How can a small helical protein hold on to a site that mixes greasy helix faces with charged side chains and exposed loop backbone? It must cover the nonpolar surface while leaving the polar groups suitable partners. Here the site belongs to proline dehydrogenase from Acidobacteriota, and the binder is a 68-residue minibinder. All structures and effects below are predictions, and none comes from a binding measurement.

Target sequence: MLRTMLLTLSRQNWLRDWMQNSPSAARFTSRFVAGRTLGQALAVCQKLRKEGILATLDHLGENVTSIEEAGTSRDAYLKALDGIADNEIGSTVSVKLTQMGLDISEHHARENVRQLAARARELGTRIEIDMESSAYVDRTLAIVRMVHAGTANARAVIQAYLRRSEADIEQLCKDGIPVRLCKGAYSEPAAVAFQNKDEVDANYLRLMRKLMTDGVYPAIASHDERMVREAIREARERGLKAKDFEIQMLYGIRRDLQKELVMDGYRLRLYVPYGDAWYPYFMRRLAEKPANVWFLVRNLMKA

Starting binder: MEEFLEKLRNLDEEDRDNFINVFGYMFMAQQISEFDGLDDGIFALDFMEDEDAEDFKTSLKKLIKKLS

Computed backbone of the complex, before any changes:
Amino acid sequence: MLRTMLLTLSRQNWLRDWMQNSPSAARFTSRFVAGRTLGQALAVCQKLRKEGILATLDHLGENVTSIEEAGTSRDAYLKALDGIADNEIGSTVSVKLTQMGLDISEHHARENVRQLAARARELGTRIEIDMESSAYVDRTLAIVRMVHAGTANARAVIQAYLRRSEADIEQLCKDGIPVRLCKGAYSEPAAVAFQNKDEVDANYLRLMRKLMTDGVYPAIASHDERMVREAIREARERGLKAKDFEIQMLYGIRRDLQKELVMDGYRLRLYVPYGDAWYPYFMRRLAEKPANVWFLVRNLMKA
Amino acid sequence: MEEFLEKLRNLDEEDRDNFINVFGYMFMAQQISEFDGLDDGIFALDFMEDEDAEDFKTSLKKLIKKLS
Repeated sequence: MLRTMLLTLSRQNWLRDWMQNSPSAARFTSRFVAGRTLGQALAVCQKLRKEGILATLDHLGENVTSIEEAGTSRDAYLKALDGIADNEIGSTVSVKLTQMGLDISEHHARENVRQLAARARELGTRIEIDMESSAYVDRTLAIVRMVHAGTANARAVIQAYLRRSEADIEQLCKDGIPVRLCKGAYSEPAAVAFQNKDEVDANYLRLMRKLMTDGVYPAIASHDERMVREAIREARERGLKAKDFEIQMLYGIRRDLQKELVMDGYRLRLYVPYGDAWYPYFMRRLAEKPANVWFLVRNLMKA
Repeated sequence: MEEFLEKLRNLDEEDRDNFINVFGYMFMAQQISEFDGLDDGIFALDFMEDEDAEDFKTSLKKLIKKLS
């Protein structure tokens, strides 16, 4: 019911126009979305660079239902890479393979990613390949390995809530492939994923320690101060310097912790979403995990 | 569903701002969940600035009163 409602709202053009063009909406969304255009995203990245903060750009695109639409998404990322280079920003891009056509044709998704990786290499940067639901893990890692064998400029993303993740990290470390470690948010059965927070948190710490020990340039993606402090402690115990790993956080979230990390000399990279289709994208994302909506409403009823 | 859409279409400017705020904060919670695995929205609010968290709660209460 709630999922169907959110998907229905995502398809309302009058609501999309209202949300994306309202001055009130623009003021609010500027806190966590760089804007609708590449120019706005690049301006945010330049401002962050002046503050000593790195970025990775995420283009929020329409739902991809054809090879042609996947090509449009690829072209948006090629423009982003050119803009990063032209403005000497030094940012990476974060790419979801479903936006490259993975659900339609793995062959075309591979070709789209190969083009992005090649362009990023020419421009002296890398691509970060986001992990989606568990159904995509094997194909996603195969594409990461393809890029590694070619231009060697991809970062993999691994989700601590998946039971398979320890084995995947061990192999990625052997291959010398940099990893971003997240907890994960997709709904998965118990055979595939840990079902409670304590297990996910414990596994996150265990995988983080493995990355700090055996990994190449680990990225620890978390807003949880306990996870970040434990990562810093582990890096120090392993003799890693601040330049040997990075912390990743969302644009606009925990700005207090962001400032603290930069002042303490750690490398911080922010995930910066932008795009003309941010409203329908957001509604689809909410529909995939409506529990966040339910908990917010429940919490408000108590207050 | 058609009734809910009509209620949204008929909101005045102030109530539209409340809807925008509620939606934006729900999106923030969803974005955070990709990094931190947040299955309850309470943790997402804990990562917000105090003013933003209070703004969200106020906007949601006003919107619920208007649409209920």

Each design mutates the best binder so far, called the parent sequence, and is compared with it.

## Design 1: Q30R, L45H, F47L

Binder Q30 hydrogen-bonds to the backbone of target R285, L45 touches target L296, and F47 lies against target H223, D224 and R254. What follows from Q30R, L45H and F47L together?

Predicted stability is about the same, and the parent sequence stays. The arginine keeps the hydrogen bond and pairs with target E288, but approaches the positive R285 and K289. The histidine meets target L300, while the leucine retains only H223. Gains and losses may cancel.

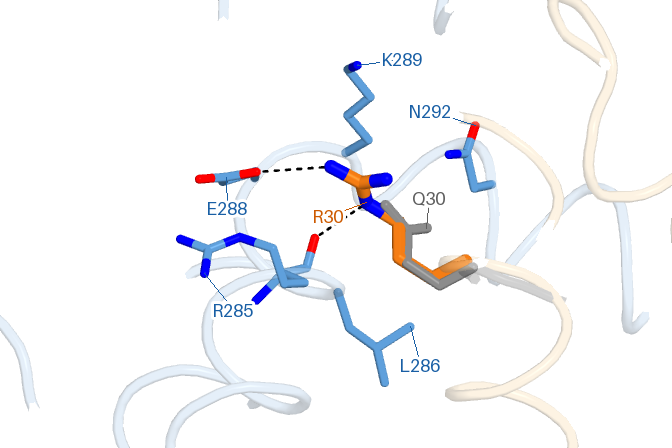
Binder Q30R beside target R285, E288 and K289, with the old side chain gray, the new one orange and target residues blue. Each close-up shows one of several predicted models, with close polar atoms joined by dashes; only those that persist from model to model count as bonds in the text.

## Design 2: M1F

The binder's first residue rests on target M5, T8 and L9. How does M1F affect the complex?

It makes no appreciable predicted difference and is not kept. Phenylalanine touches the same residues, suggesting that either hydrophobic side chain serves.

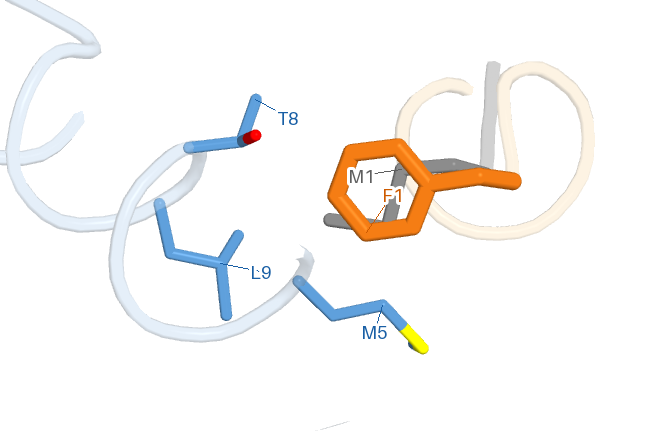
Binder M1F with target M5, T8 and L9.

## Design 3: F4V

Nearby, in the first helix, binder F4 contacts target M5 and L9. What does F4V do?

The complex is predicted to be about as stable, so the parent sequence remains. Valine has no lasting target contact, which suggests that the ring contributes little.

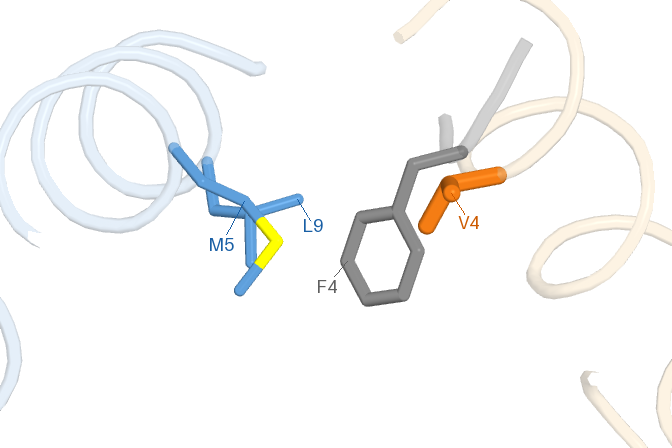
Binder F4V with target M5 and L9.

## Design 4: F27Y

In the second helix, binder F27 sits against target F32 and F282. What comes of adding a hydroxyl through F27Y?

The mutation is predicted to stabilize the complex and enters the parent sequence. Tyrosine keeps F282 and trades F32 for target Y281 and R285. A ring with a polar tip may suit this border between aromatic and charged residues, although no hydrogen bond to the target appears.

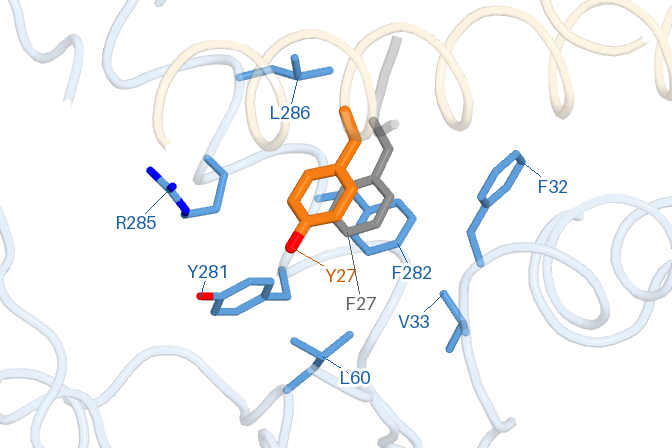
Binder F27Y among target F32, Y281, F282 and R285.

## Design 5: R9W, I32T, G37Q

Binder R9 touches target W14, I32 meets target I253, and G37 only grazes target K183, G184, A185 and K197. How do R9W, I32T and G37Q fare?

Together they are predicted to destabilize the complex greatly, and all are dropped. Tryptophan still touches W14, threonine hardly reaches the target, and glutamine contacts target K183 and V200. Lost hydrophobic packing or the loss of a flexible loop glycine could be responsible, but no mutation is tested alone.

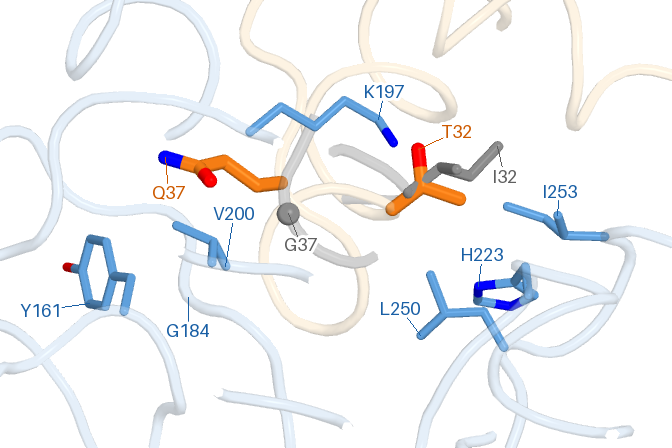
Binder G37Q and I32T with target G184, K197, V200, H223, L250 and I253.

## Design 6: M28I

Binder M28 lies among target F28, F32 and I253. What happens with the branched side chain of M28I?

Predicted stability hardly moves, and methionine stays. Isoleucine loses I253 but keeps both rings, which is apparently enough.

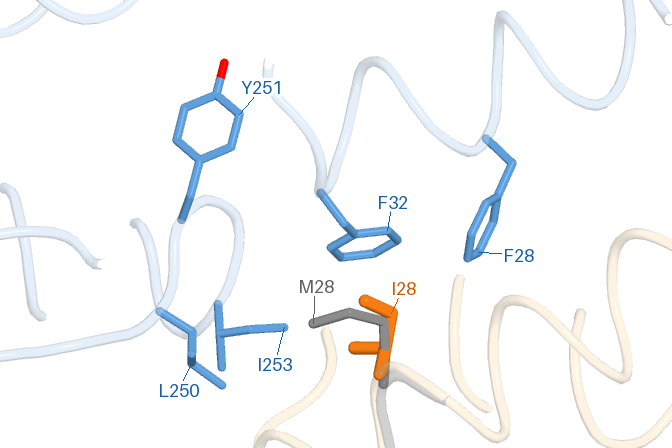
Binder M28I near target F28, F32 and I253.

## Design 7: F56L

In the fourth helix, binder F56 covers target L296 and L300. How does the complex respond to F56L?

A large destabilization is predicted, so the mutation is discarded. Leucine touches only L300, and binder I42 loses both target leucines. The larger ring may help organize this hydrophobic cluster.

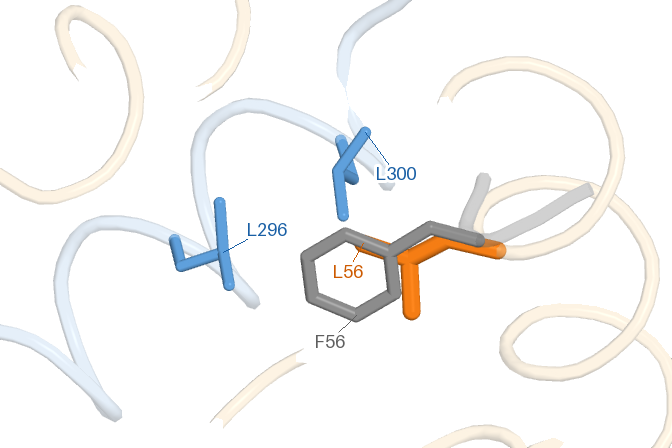
Binder F56L with target L296 and L300.

## Design 8: E34D, F56L

Binder E34 forms a salt bridge with target R285 and a backbone hydrogen bond with target G184. What if E34D accompanies F56L, at the position covering target L296 and L300?

The pair is predicted to destabilize the complex severely and is set aside. Aspartate keeps the salt bridge but loses the backbone bond. F56L alone is already costly, so the aspartate's share is unclear. This time leucine touches both target leucines, so the lost L296 contact cannot fully explain its cost.

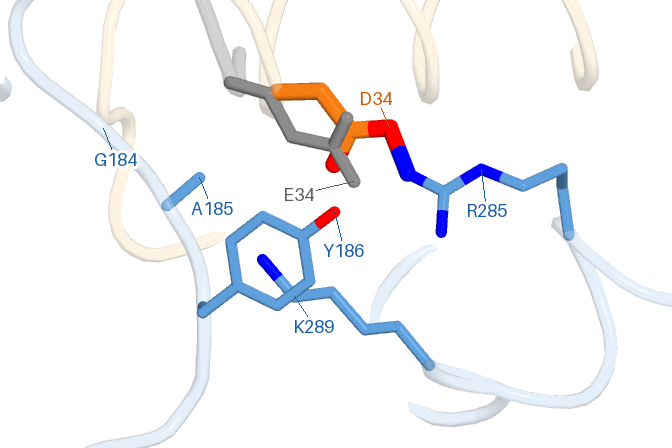
Binder E34D near target G184, Y186 and R285.

## Design 9: G24T, Q31E

Binder G24 just brushes target F28 and F282, while Q31 hydrogen-bonds to target R285. What is the effect of G24T with Q31E?

This design is predicted to stabilize the complex and becomes the parent sequence. Threonine nestles against target T29 and F32, and glutamate touches target L250 and forms a salt bridge with R285. Filling a gap and complementing a charge could each help, but their effects are not separated.

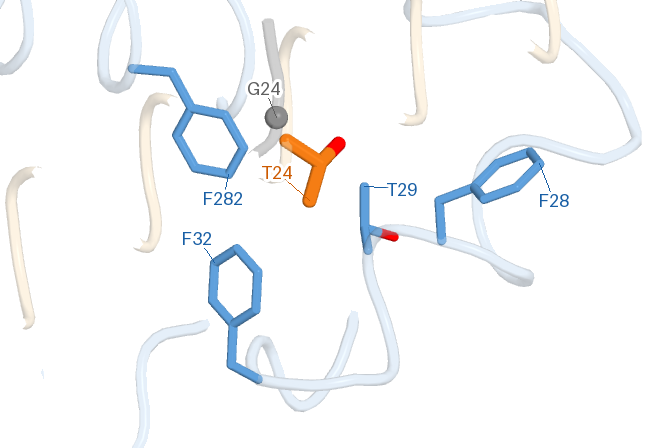
Binder G24T among target F28, T29, F32 and F282.

## Design 10: R16L

Binder R16, early in the second helix, now hydrogen-bonds to the backbone of target W18 and lies against W18 and S22. Where does R16L lead?

It is predicted to destabilize the complex sharply, and arginine stays. Leucine makes no persistent target contact, and the binder shifts position. Arginine's reach and hydrogen-bonding tip probably anchor this end of the helix.

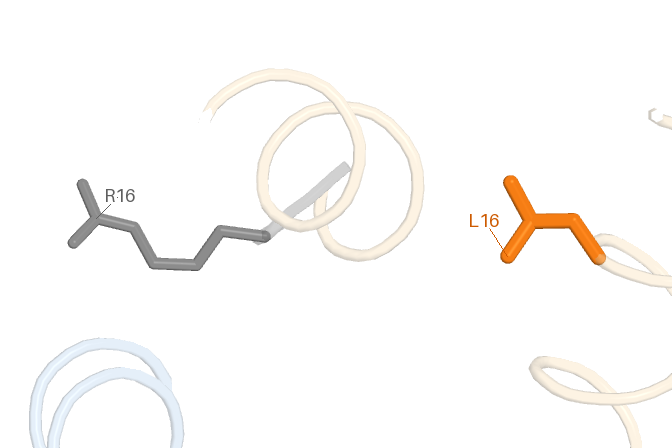
Binder R16L, with the old binder laid onto the new pose and no target residue close enough to draw.

## Design 11: F56L

In the current parent sequence, binder F56 contacts target F295. What does F56L do in this setting?

The mutation is predicted to destabilize the complex, though less than before, and is not retained. Leucine meets target L300 instead. Since the contacts vary between designs, the ring's bulk may matter more than any one partner.

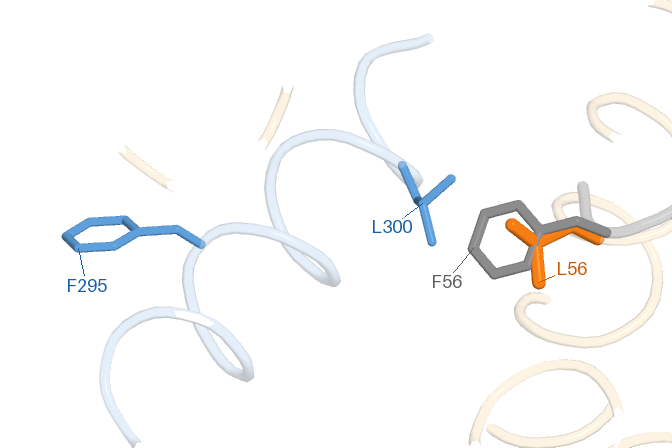
Binder F56L with target F295 and L300.

## Design 12: R16P

Binder R16 touches target W18 and S22 and bonds to the W18 backbone. How does R16P compare?

Predicted stability falls steeply, leaving the parent sequence in place. Proline touches W18 but, like leucine, loses the hydrogen bond and S22. Nonpolar contact alone seems insufficient here.

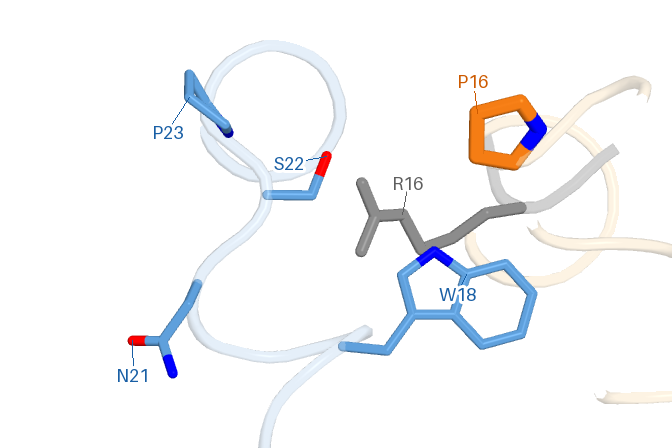
Binder R16P near target W18, S22 and P23.

## Design 13: R16L, E34D

While binder R16 holds target W18 and S22, E34 now hydrogen-bonds to target Q159 and the backbone of K183, G184 and A185. What results from combining R16L and E34D?

The prediction is a strongly destabilized complex, and neither mutation is kept. The binder shifts, leucine has no steady contact, and aspartate retains only the G184 backbone bond. R16L alone could account for the outcome, so the cost of E34D remains uncertain.

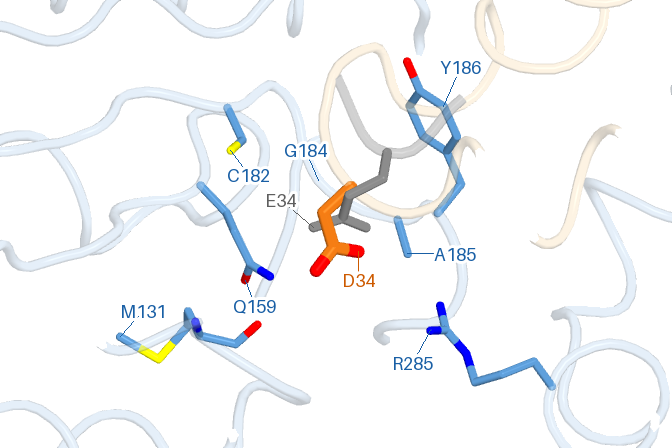
Binder E34D near target Q159, G184, A185 and R285.

## Design 14: L8I, F23I, K57R

Binder L8 skims target L9, W14, L15 and W18, and K57 has no lasting target contact. Binder F23 sits among target M19, W278, Y279, F282, M283 and L286. What do L8I, F23I and K57R bring?

They are predicted to stabilize the complex and are carried forward. Binder I8 settles against W14 and L15, I23 keeps its position's partners except M19 and W278, and R57 reaches target L300. Better packing at the edges may explain the gain, though no single mutation can be credited.

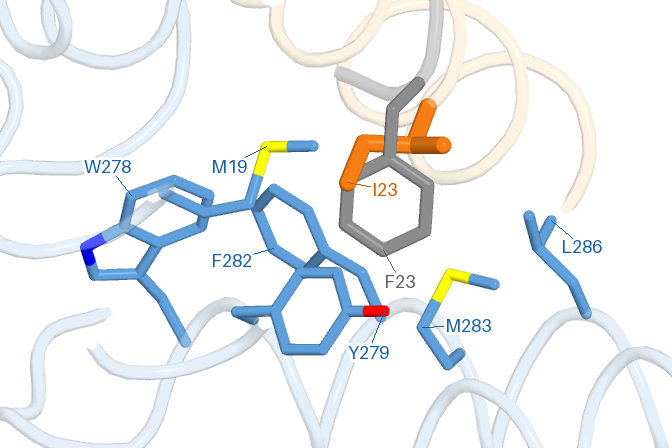
Binder F23I among target M19, W278, Y279, F282, M283 and L286.

## What this target wants

Design 14 is the best overall, carrying L8I, F23I, G24T, F27Y, Q31E and K57R. Its modelled interface is confident, and the complex is predicted to be far more stable than at the start.

Final binder: MEEFLEKIRNLDEEDRDNFINVITYMYMAQEISEFDGLDDGIFALDFMEDEDAEDFRTSLKKLIKKLS

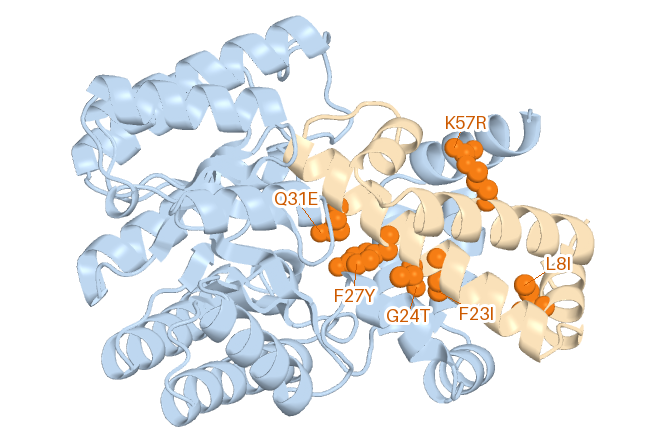
The final complex, with the target pale blue, the binder pale orange and side chains that differ from the start as orange spheres.

The predictions favor a largely hydrophobic second helix, with binder I20, I23, M26, M28 and I32 covering target residues such as F32, I253, F282 and L286. The clearest individual preferences are arginine at binder position 16 for the target W18 backbone, tyrosine at 27 beside target Y281 and R285, and phenylalanine at 56 near the target helix bearing L300.

Threonine at 24 and glutamate at 31, which pairs with target R285, are favored together, as are isoleucines at 8 and 23 with arginine at 57. Binder E34, F35 and D36 supply hydrogen bonds around target K183, G184 and H223, though their individual worth is untested. Positions 1, 4 and 28 tolerate the hydrophobic alternatives tried.

The predictions argue against leucine or proline at 16, leucine at 56, and the combination of R9W, I32T and G37Q.